User: The target is a Hedgehog/Intein (Hint) domain-containing protein from Alphaproteobacteria, possibly just one domain of it. The binder is a 63-residue helical minibinder.

Target: MKRSSRASMRHLGVLRGDGTLRCHDVVLGSARYEIDGYCTRPGEVIGSGEICMAPAELATAVGRRDLELTTEDGRVLALRFSGSRFDSRASTAHADILAGLPAEDEWRR

Starting binder: SEEELEARLNFIFRLIRRLLRILMEPGELTEEDERRVFRLIRMIFEAIEEFIRLRREAEEEEQ

Predicted complex (target, then binder):
């Protein structure tokens, strides 16, 4: 463990599936997601992972704000893509989840 | 349990895969990509340490 981080980061699980990515109610495309959740302290859940989309659709989404992913089971995740890539052929991008993750006790279903 | 240990190992492999994806992209890393790489490396080591600790605890309970 690194000394500067006294709080343990506990892995809660993974959200995996096929969903729909939107910006302001405009569908940008179908998205396959793989998002890991973590607990940094009691009650605090954060998440990040990867989003896979057709390259043309991903290219229109990277850099936008106010993105929402609707998961396979209907959960709405606010997210942003992180990292800058100037590669319109990419089909995978890293995302940080801003809101909508399951609560700490909901991950092991 | 064996299922919990397997899940933690799978998590480690996911982190490694994500790290490799960043590193194998052509071109120079951006500052944000460098921060992601550093964060992923730290998370991988922390996850490995936790996996080893839990495995050792499980073995001690069986003895």
């Amino acid at each position: 463990m690194k000394r500067s981080s006294r709080a343990s980061m506990r892995h809660l699980g993974v959200l995996r599936g096929d969903g729909t990515l939107r910006c302001h109610d405009v569908v940008l495309g179908s998205a396959r997601y793989e998002i890991d959740g973590y607990c940094t302290r009691p009650g605090e859940v954060i998440g990040s992972g990867e989003i896979c989309m057709a390259p043309a659709e991903l290219a229109t989404a990277v850099g936008r704000r106010d993105l929402e992913l609707t998961t396979e089971d209907g959960r709405v995740l606010a997210l942003r893509f992180s990292g800058s890539r100037f590669d319109s052929r990419a089909s995978t991008a890293h995302a940080d989840i801003l809101a909508g993750l399951p609560a700490e006790d909901e991950w092991r279903r | 349990s064996e299922e919990e240990l397997e899940a933690r190992l799978n998590f480690i492999f996911r982190l490694i895969r994500r790290l490799l994806r960043i590193l194998m992209e052509p071109g120079e890393l951006t500052e944000e990509d460098e921060r992601r790489v550093f964060r992923l490396i730290r998370m991988i080591f922390e996850a490995i340490e936790e996996f080893i600790r839990l495995r050792r605890e499980a073995e001690e309970e069986e003895q």

What does the site look like?

Expert: It is mostly a surface of strands. The target presents acidic Glu34, Asp36, Glu50 and Asp96, along with Met9, His11, Tyr38, His94 and Arg80. Ser82, Gly83 and Arg85 lie in a neighboring loop.

All structures and effects on binding here come from computer predictions, not laboratory measurements. Each design makes one swap in the baseline, meaning the best binder so far.

User: What does R18K do in the binder's first helix?

Expert: Predicted binding is sharply reduced. Arg18 forms salt bridges with the target's Glu34 and Asp36 and lies against its Glu50, whereas the lysine design has no reliable placement. Lysine keeps the charge, so arginine's reach and broad hydrogen-bonding tip probably matter.

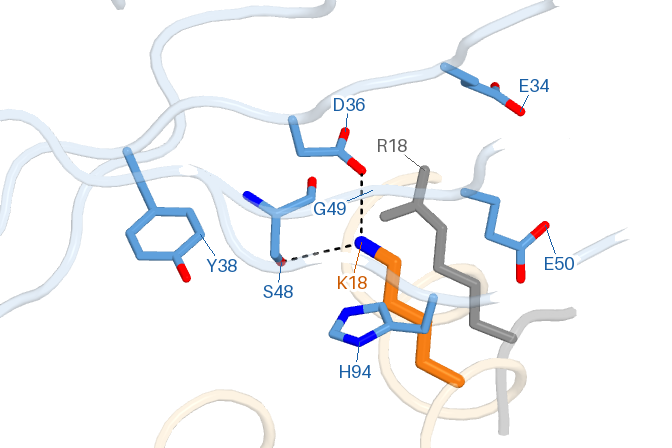
R18K near target Glu34, Asp36 and Glu50, with the old side chain gray, the new one orange and target residues blue. Throughout, dashed lines are the polar contacts of just the one model drawn; the discussion ignores those that don't recur across predictions.

User: And R14Y, a turn earlier?

Expert: It underperforms badly in silico, leaving the binding position uncertain. Arg14 pairs with the target's Asp36 and touches Glu34, despite the like charge of target Arg16 nearby. A neutral, bulky ring cannot form that salt bridge, which may explain the loss.

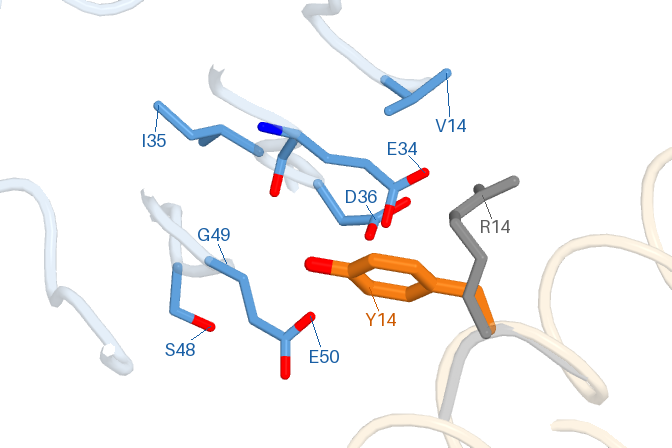
R14Y overlaid on the baseline pose, near target Val14, Glu34 and Asp36.

User: What about E50A in the binder's second helix?

Expert: Predicted binding is essentially unchanged. Neither glutamate nor alanine keeps a consistent hold on the target here, so shortening the side chain seems to cost little. The baseline stays.

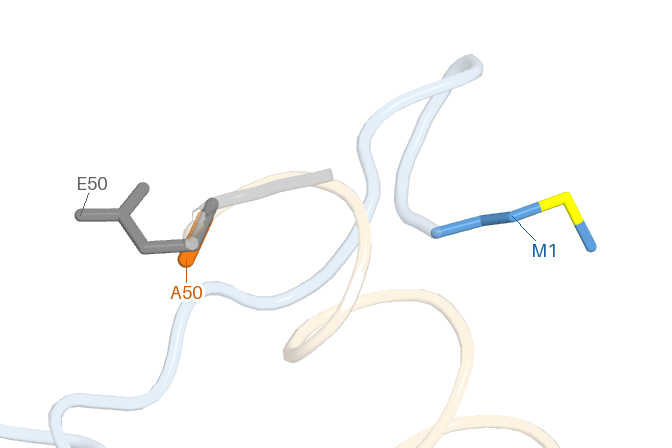
E50A with target Met1.

User: How does I22N fare, late in the first helix?

Expert: Predicted binding is greatly reduced, and no dependable complex emerges. Ile22 only grazes the target's Arg85, so its contacts do not explain this. Polar asparagine, a poor helix former, may disturb the binder's own structure.

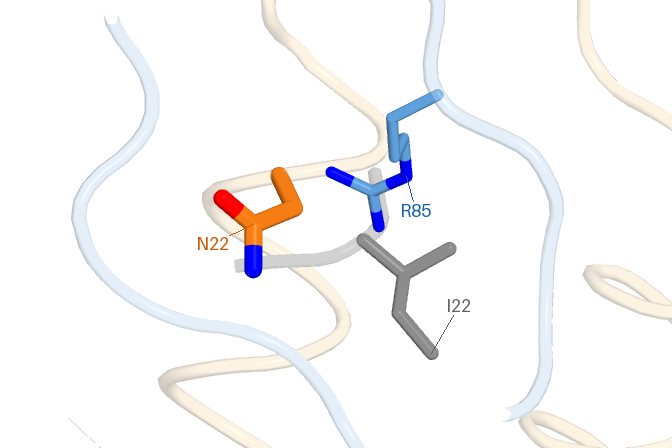
I22N overlaid on the baseline pose, beside target Arg85.

User: And R17N in the same helix?

Expert: This design falls far below the baseline in silico. Arg17 makes a salt bridge with the target's Glu34, while the asparagine version cannot be placed with confidence. Short, neutral asparagine presumably lacks the reach and charge to engage that acid.

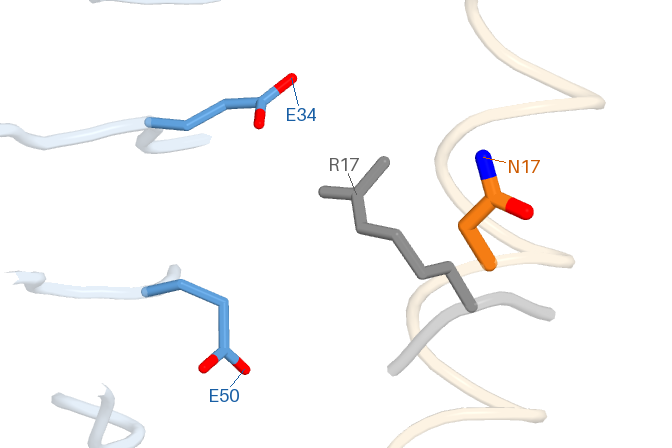
R17N with target Glu34 and Glu50.

User: What happens with E49R in the second helix?

Expert: Predicted binding stays about level, so the swap is not kept. Neither side chain engages the target consistently, which is probably why even a charge reversal is tolerated.

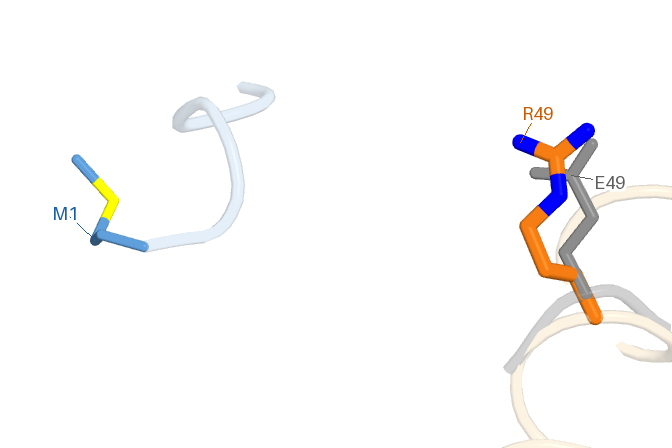
E49R with target Met1.

User: What about M43V, also in the second helix?

Expert: It underperforms by a wide margin in silico. Met43 nestles against the target's Met9 and Tyr38, but with valine there is no trustworthy docking position. Valine is nonpolar too, yet likely too short to fill that space, and it is less suited to a helix.

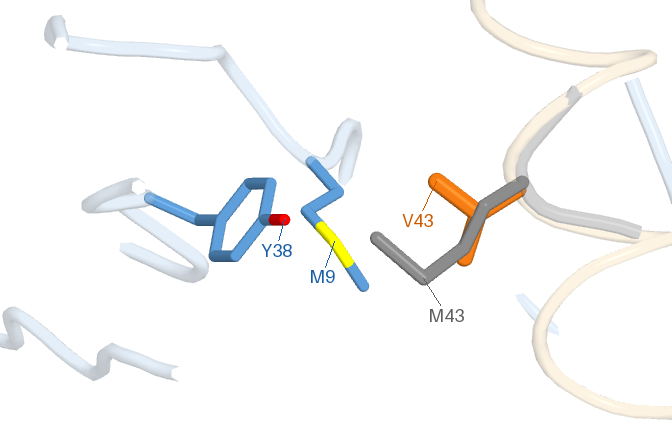
M43V overlaid on the baseline pose, with target Met9 and Tyr38.

User: Back at binder position 18, what does R18T do?

Expert: Predicted binding is steeply reduced, again without a reliable complex. Small, neutral threonine cannot reproduce the salt bridges to the target's Glu34 and Asp36. Taken with lysine, this suggests that the position needs arginine's shape as well as its charge.

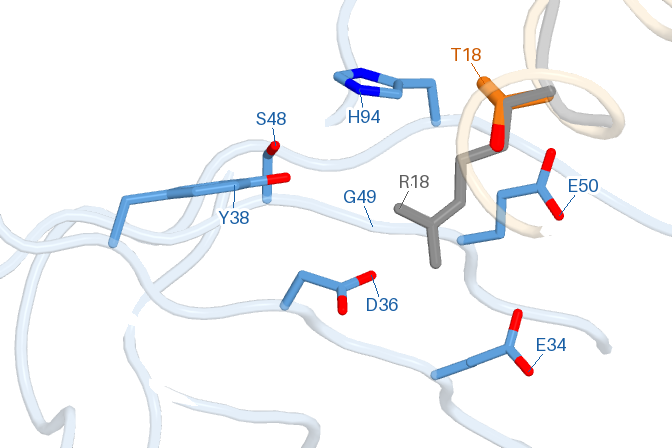
R18T overlaid on the baseline pose, near target Glu34, Asp36 and Glu50.

User: And I22Y?

Expert: It heavily underperforms in silico, and its placement is uncertain. Isoleucine's faint contact with the target's Arg85 again explains little. Since both a small polar residue and a large ring fare poorly, isoleucine may supply a close nonpolar fit that supports the binder's shape.

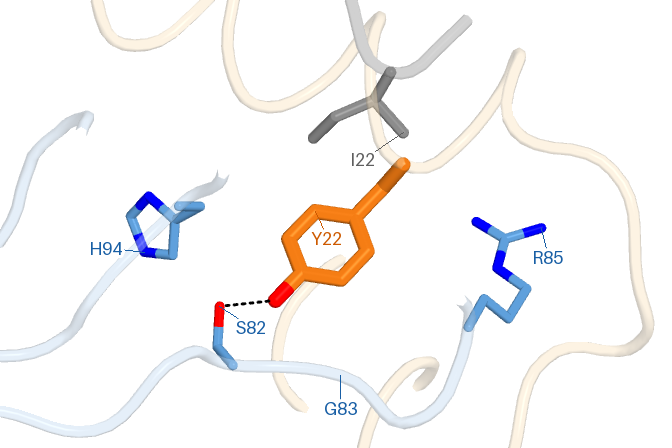
I22Y with target Ser82, Gly83, Arg85 and His94.

User: What does D33E do, early in the second helix?

Expert: Predicted binding is improved, and this becomes the baseline. Asp33 only skims the target's loop from Gly83 to Arg85. Glutamate, one carbon longer, lies along Arg85, forms a salt bridge with it and hydrogen-bonds to its backbone. Those contacts may contribute, but glutamate also suits a helix better than aspartate, so the cause is uncertain.

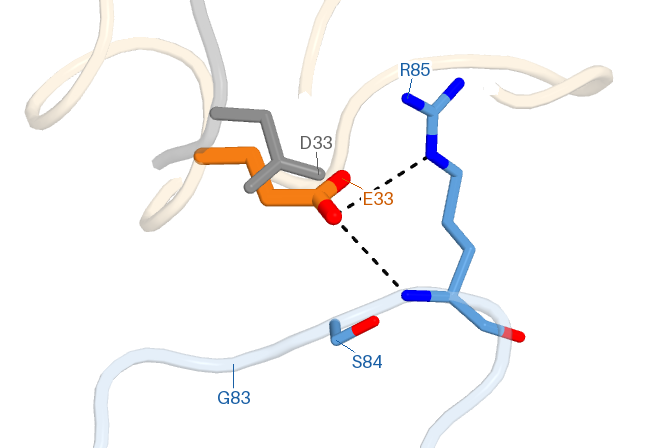
D33E with target Gly83, Ser84 and Arg85.

User: And R36L, a turn further along?

Expert: It far outperforms the baseline in silico and is carried forward alongside D33E. Arg36 hydrogen-bonds to the target's Ser82 and His94 and pairs with Asp96. Leucine gives up those bonds but still rests against His94. Binder Glu33 also gains contact with target Gly83, while binder Arg14 loses touch with target Val14. A compact nonpolar group may fit better here and avoid the cost of stripping water from a charge.

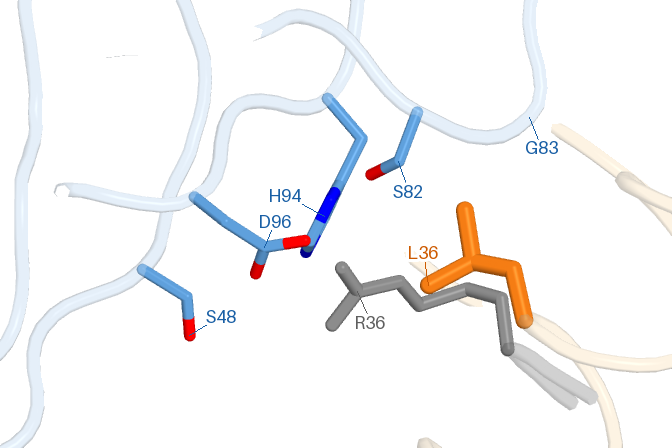
R36L with target Ser82, Gly83, His94 and Asp96.

User: How about E32D in that helix?

Expert: Predicted binding is roughly unchanged, and Glu32 stays. The shorter aspartate loses the salt bridge to the target's Arg80 and the contact with Ser82, but keeps a hydrogen bond to Gly83's backbone. Either that salt bridge adds little or small gains elsewhere offset it.

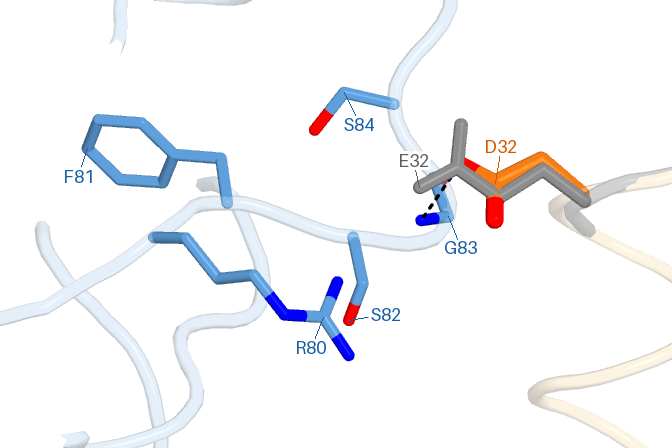
E32D with target Arg80, Ser82 and Gly83.

User: What about A47L, later in the second helix?

Expert: It roughly matches the baseline in silico and is not adopted. Ala47 brushes the target's Met9, and leucine makes fuller contact. Meanwhile binder Phe11 trades Met9 for target Tyr38, so the extra bulk may simply redistribute the packing.

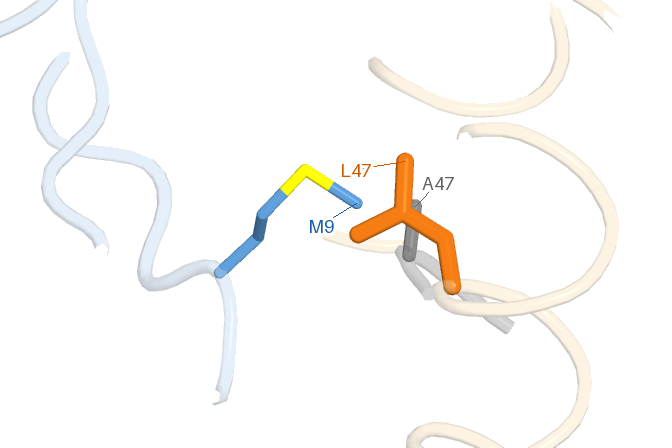
A47L with target Met9.

User: And F11M in the first helix?

Expert: Predicted binding is reduced. In this baseline Phe11 sits against the target's Met9, His11 and Asp36. Methionine keeps His11 and reaches Tyr38 but loses the others, and binder Glu46 also parts from Met9. A broad, rigid ring seems to cover this patch better than a flexible chain.

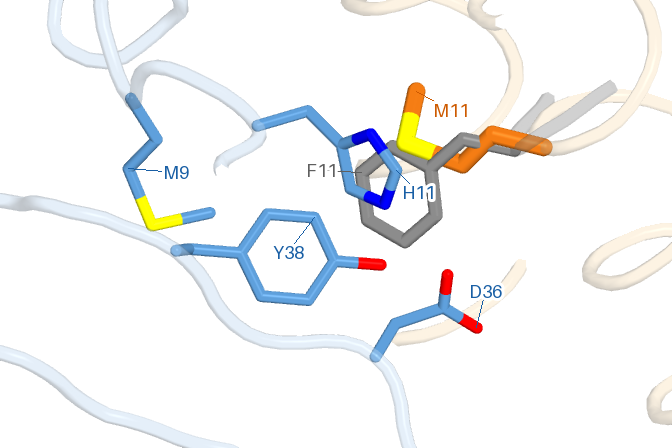
F11M with target Met9, His11, Asp36 and Tyr38.

User: What does L36M do?

Expert: It underperforms in silico, so leucine remains. Methionine keeps the contact with the target's His94 and adds Ser82 and Gly83, but binder Glu33 loses Gly83. Among more distant shifts, binder Arg8 approaches the like-charged target Arg109. Leucine's branched shape may fit better than the longer, more flexible methionine or arginine.

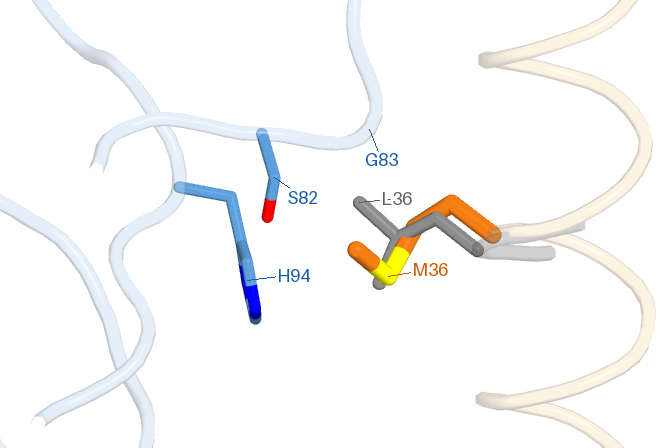
L36M with target Ser82, Gly83 and His94.

User: What about E28P, in the loop between the helices?

Expert: Predicted binding shows no clear change, and the swap is dropped. Glu28 is only just in touch with the target's Arg85. With proline, the binder's backbone hydrogen-bonds to that residue, so the loop appears to accept a stiffer residue without benefiting.

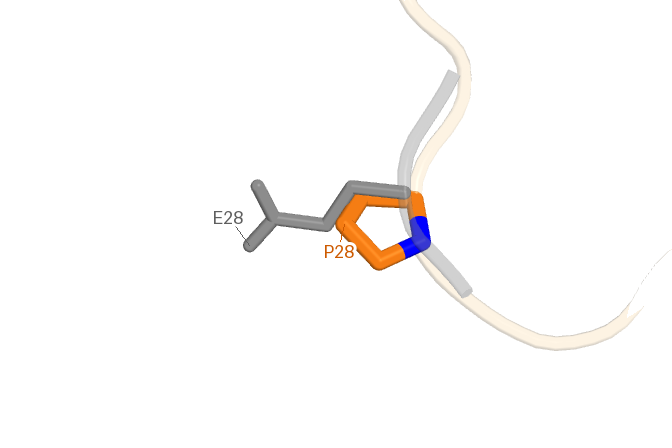
E28P, with no target residue close enough to be drawn.

User: And R8Q, early in the first helix?

Expert: It outperforms the baseline in silico and joins D33E and R36L. Arg8 lies against the target's Arg10, another positive side chain. Neutral glutamine instead hydrogen-bonds to the backbone of target Met9 and His11. Binder Phe11, Arg14 and Glu28 also gain contacts with target Tyr38, His11 and Arg85, respectively. Less repulsion and the new bonds plausibly both help.

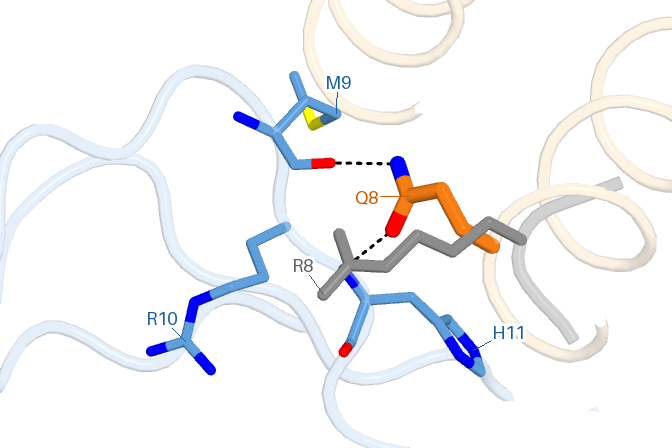
R8Q with target Met9, Arg10 and His11.

User: Next door, what does A7S do?

Expert: Predicted binding is about the same, so Ala7 stays. Alanine makes only glancing contact with the target's His11, whereas serine hydrogen-bonds to it through both side chain and backbone. Binder Ala47 also loses contact with target Met9. The new bonds may be worth little more than those to the water they replace.

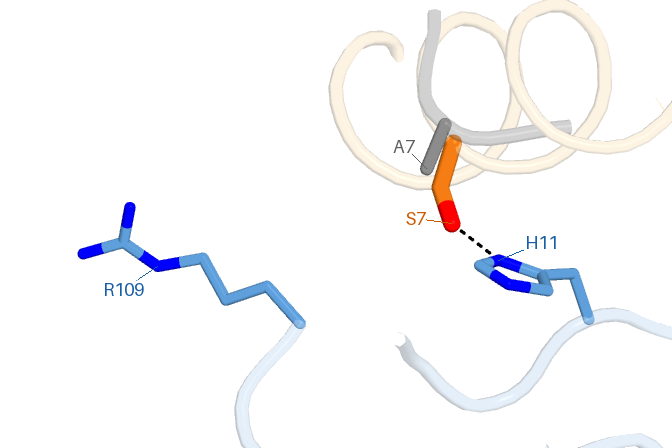
A7S with target His11 and Arg109.

User: And E33A?

Expert: Predicted binding is largely unchanged, and Glu33 is retained. Alanine still touches the target's Gly83 but loses the salt bridge to Arg85. Binder Arg18 also exchanges its pairing with target Glu34 for hydrogen bonds to Ser48. The Arg85 bridge thus looks dispensable in this baseline. The earlier gain may owe something to removing aspartate, since glutamate and alanine both favor helices more.

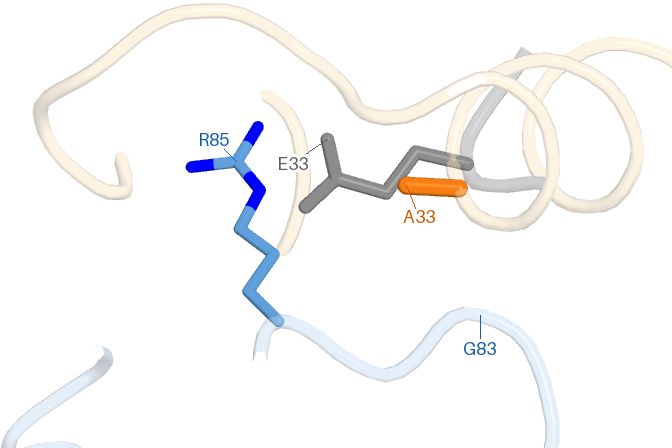
E33A with target Gly83 and Arg85.

User: Which design is best overall?

Expert: The one combining R8Q, D33E and R36L. It far outperforms the starting binder in silico, and its interface is predicted with confidence.

Final binder: SEEELEAQLNFIFRLIRRLLRILMEPGELTEEEERLVFRLIRMIFEAIEEFIRLRREAEEEEQ

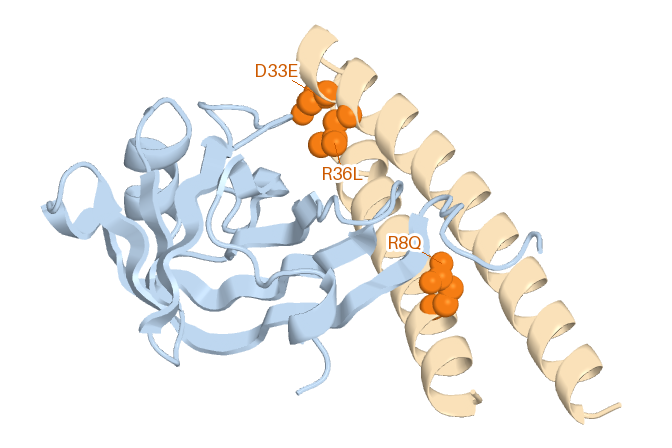
The final complex, with the target pale blue, the binder pale orange and the side chains changed by R8Q, D33E and R36L as orange spheres.

User: What does this target want from a binder?

Expert: The predictions favor arginines at binder positions 14, 17 and 18, facing the acidic patch of target Glu34, Asp36 and Glu50. Every replacement tried there is costly, even lysine at 18. Binder Arg21 also pairs with that Glu50, though it is untested.

Beside this patch, they favor an aromatic ring at binder position 11 and a long nonpolar side chain at 43, covering the target's Met9 and Tyr38. Binder position 36 does best with leucine against target His94, and position 8 with neutral glutamine bonding to the target's backbone near Arg10. At binder position 33, glutamate is preferred to aspartate, and alanine does about as well as glutamate. Binder Ile22 is worth keeping despite its scant target contact, while positions 7, 28, 32, 47, 49 and 50 tolerate the swaps tried.

The predictions argue against disturbing the arginine cluster, shortening Met43, putting a long, flexible side chain at 36 or placing positive charge beside the target's Arg10. They also show that an added hydrogen bond or contact does not by itself make a better design.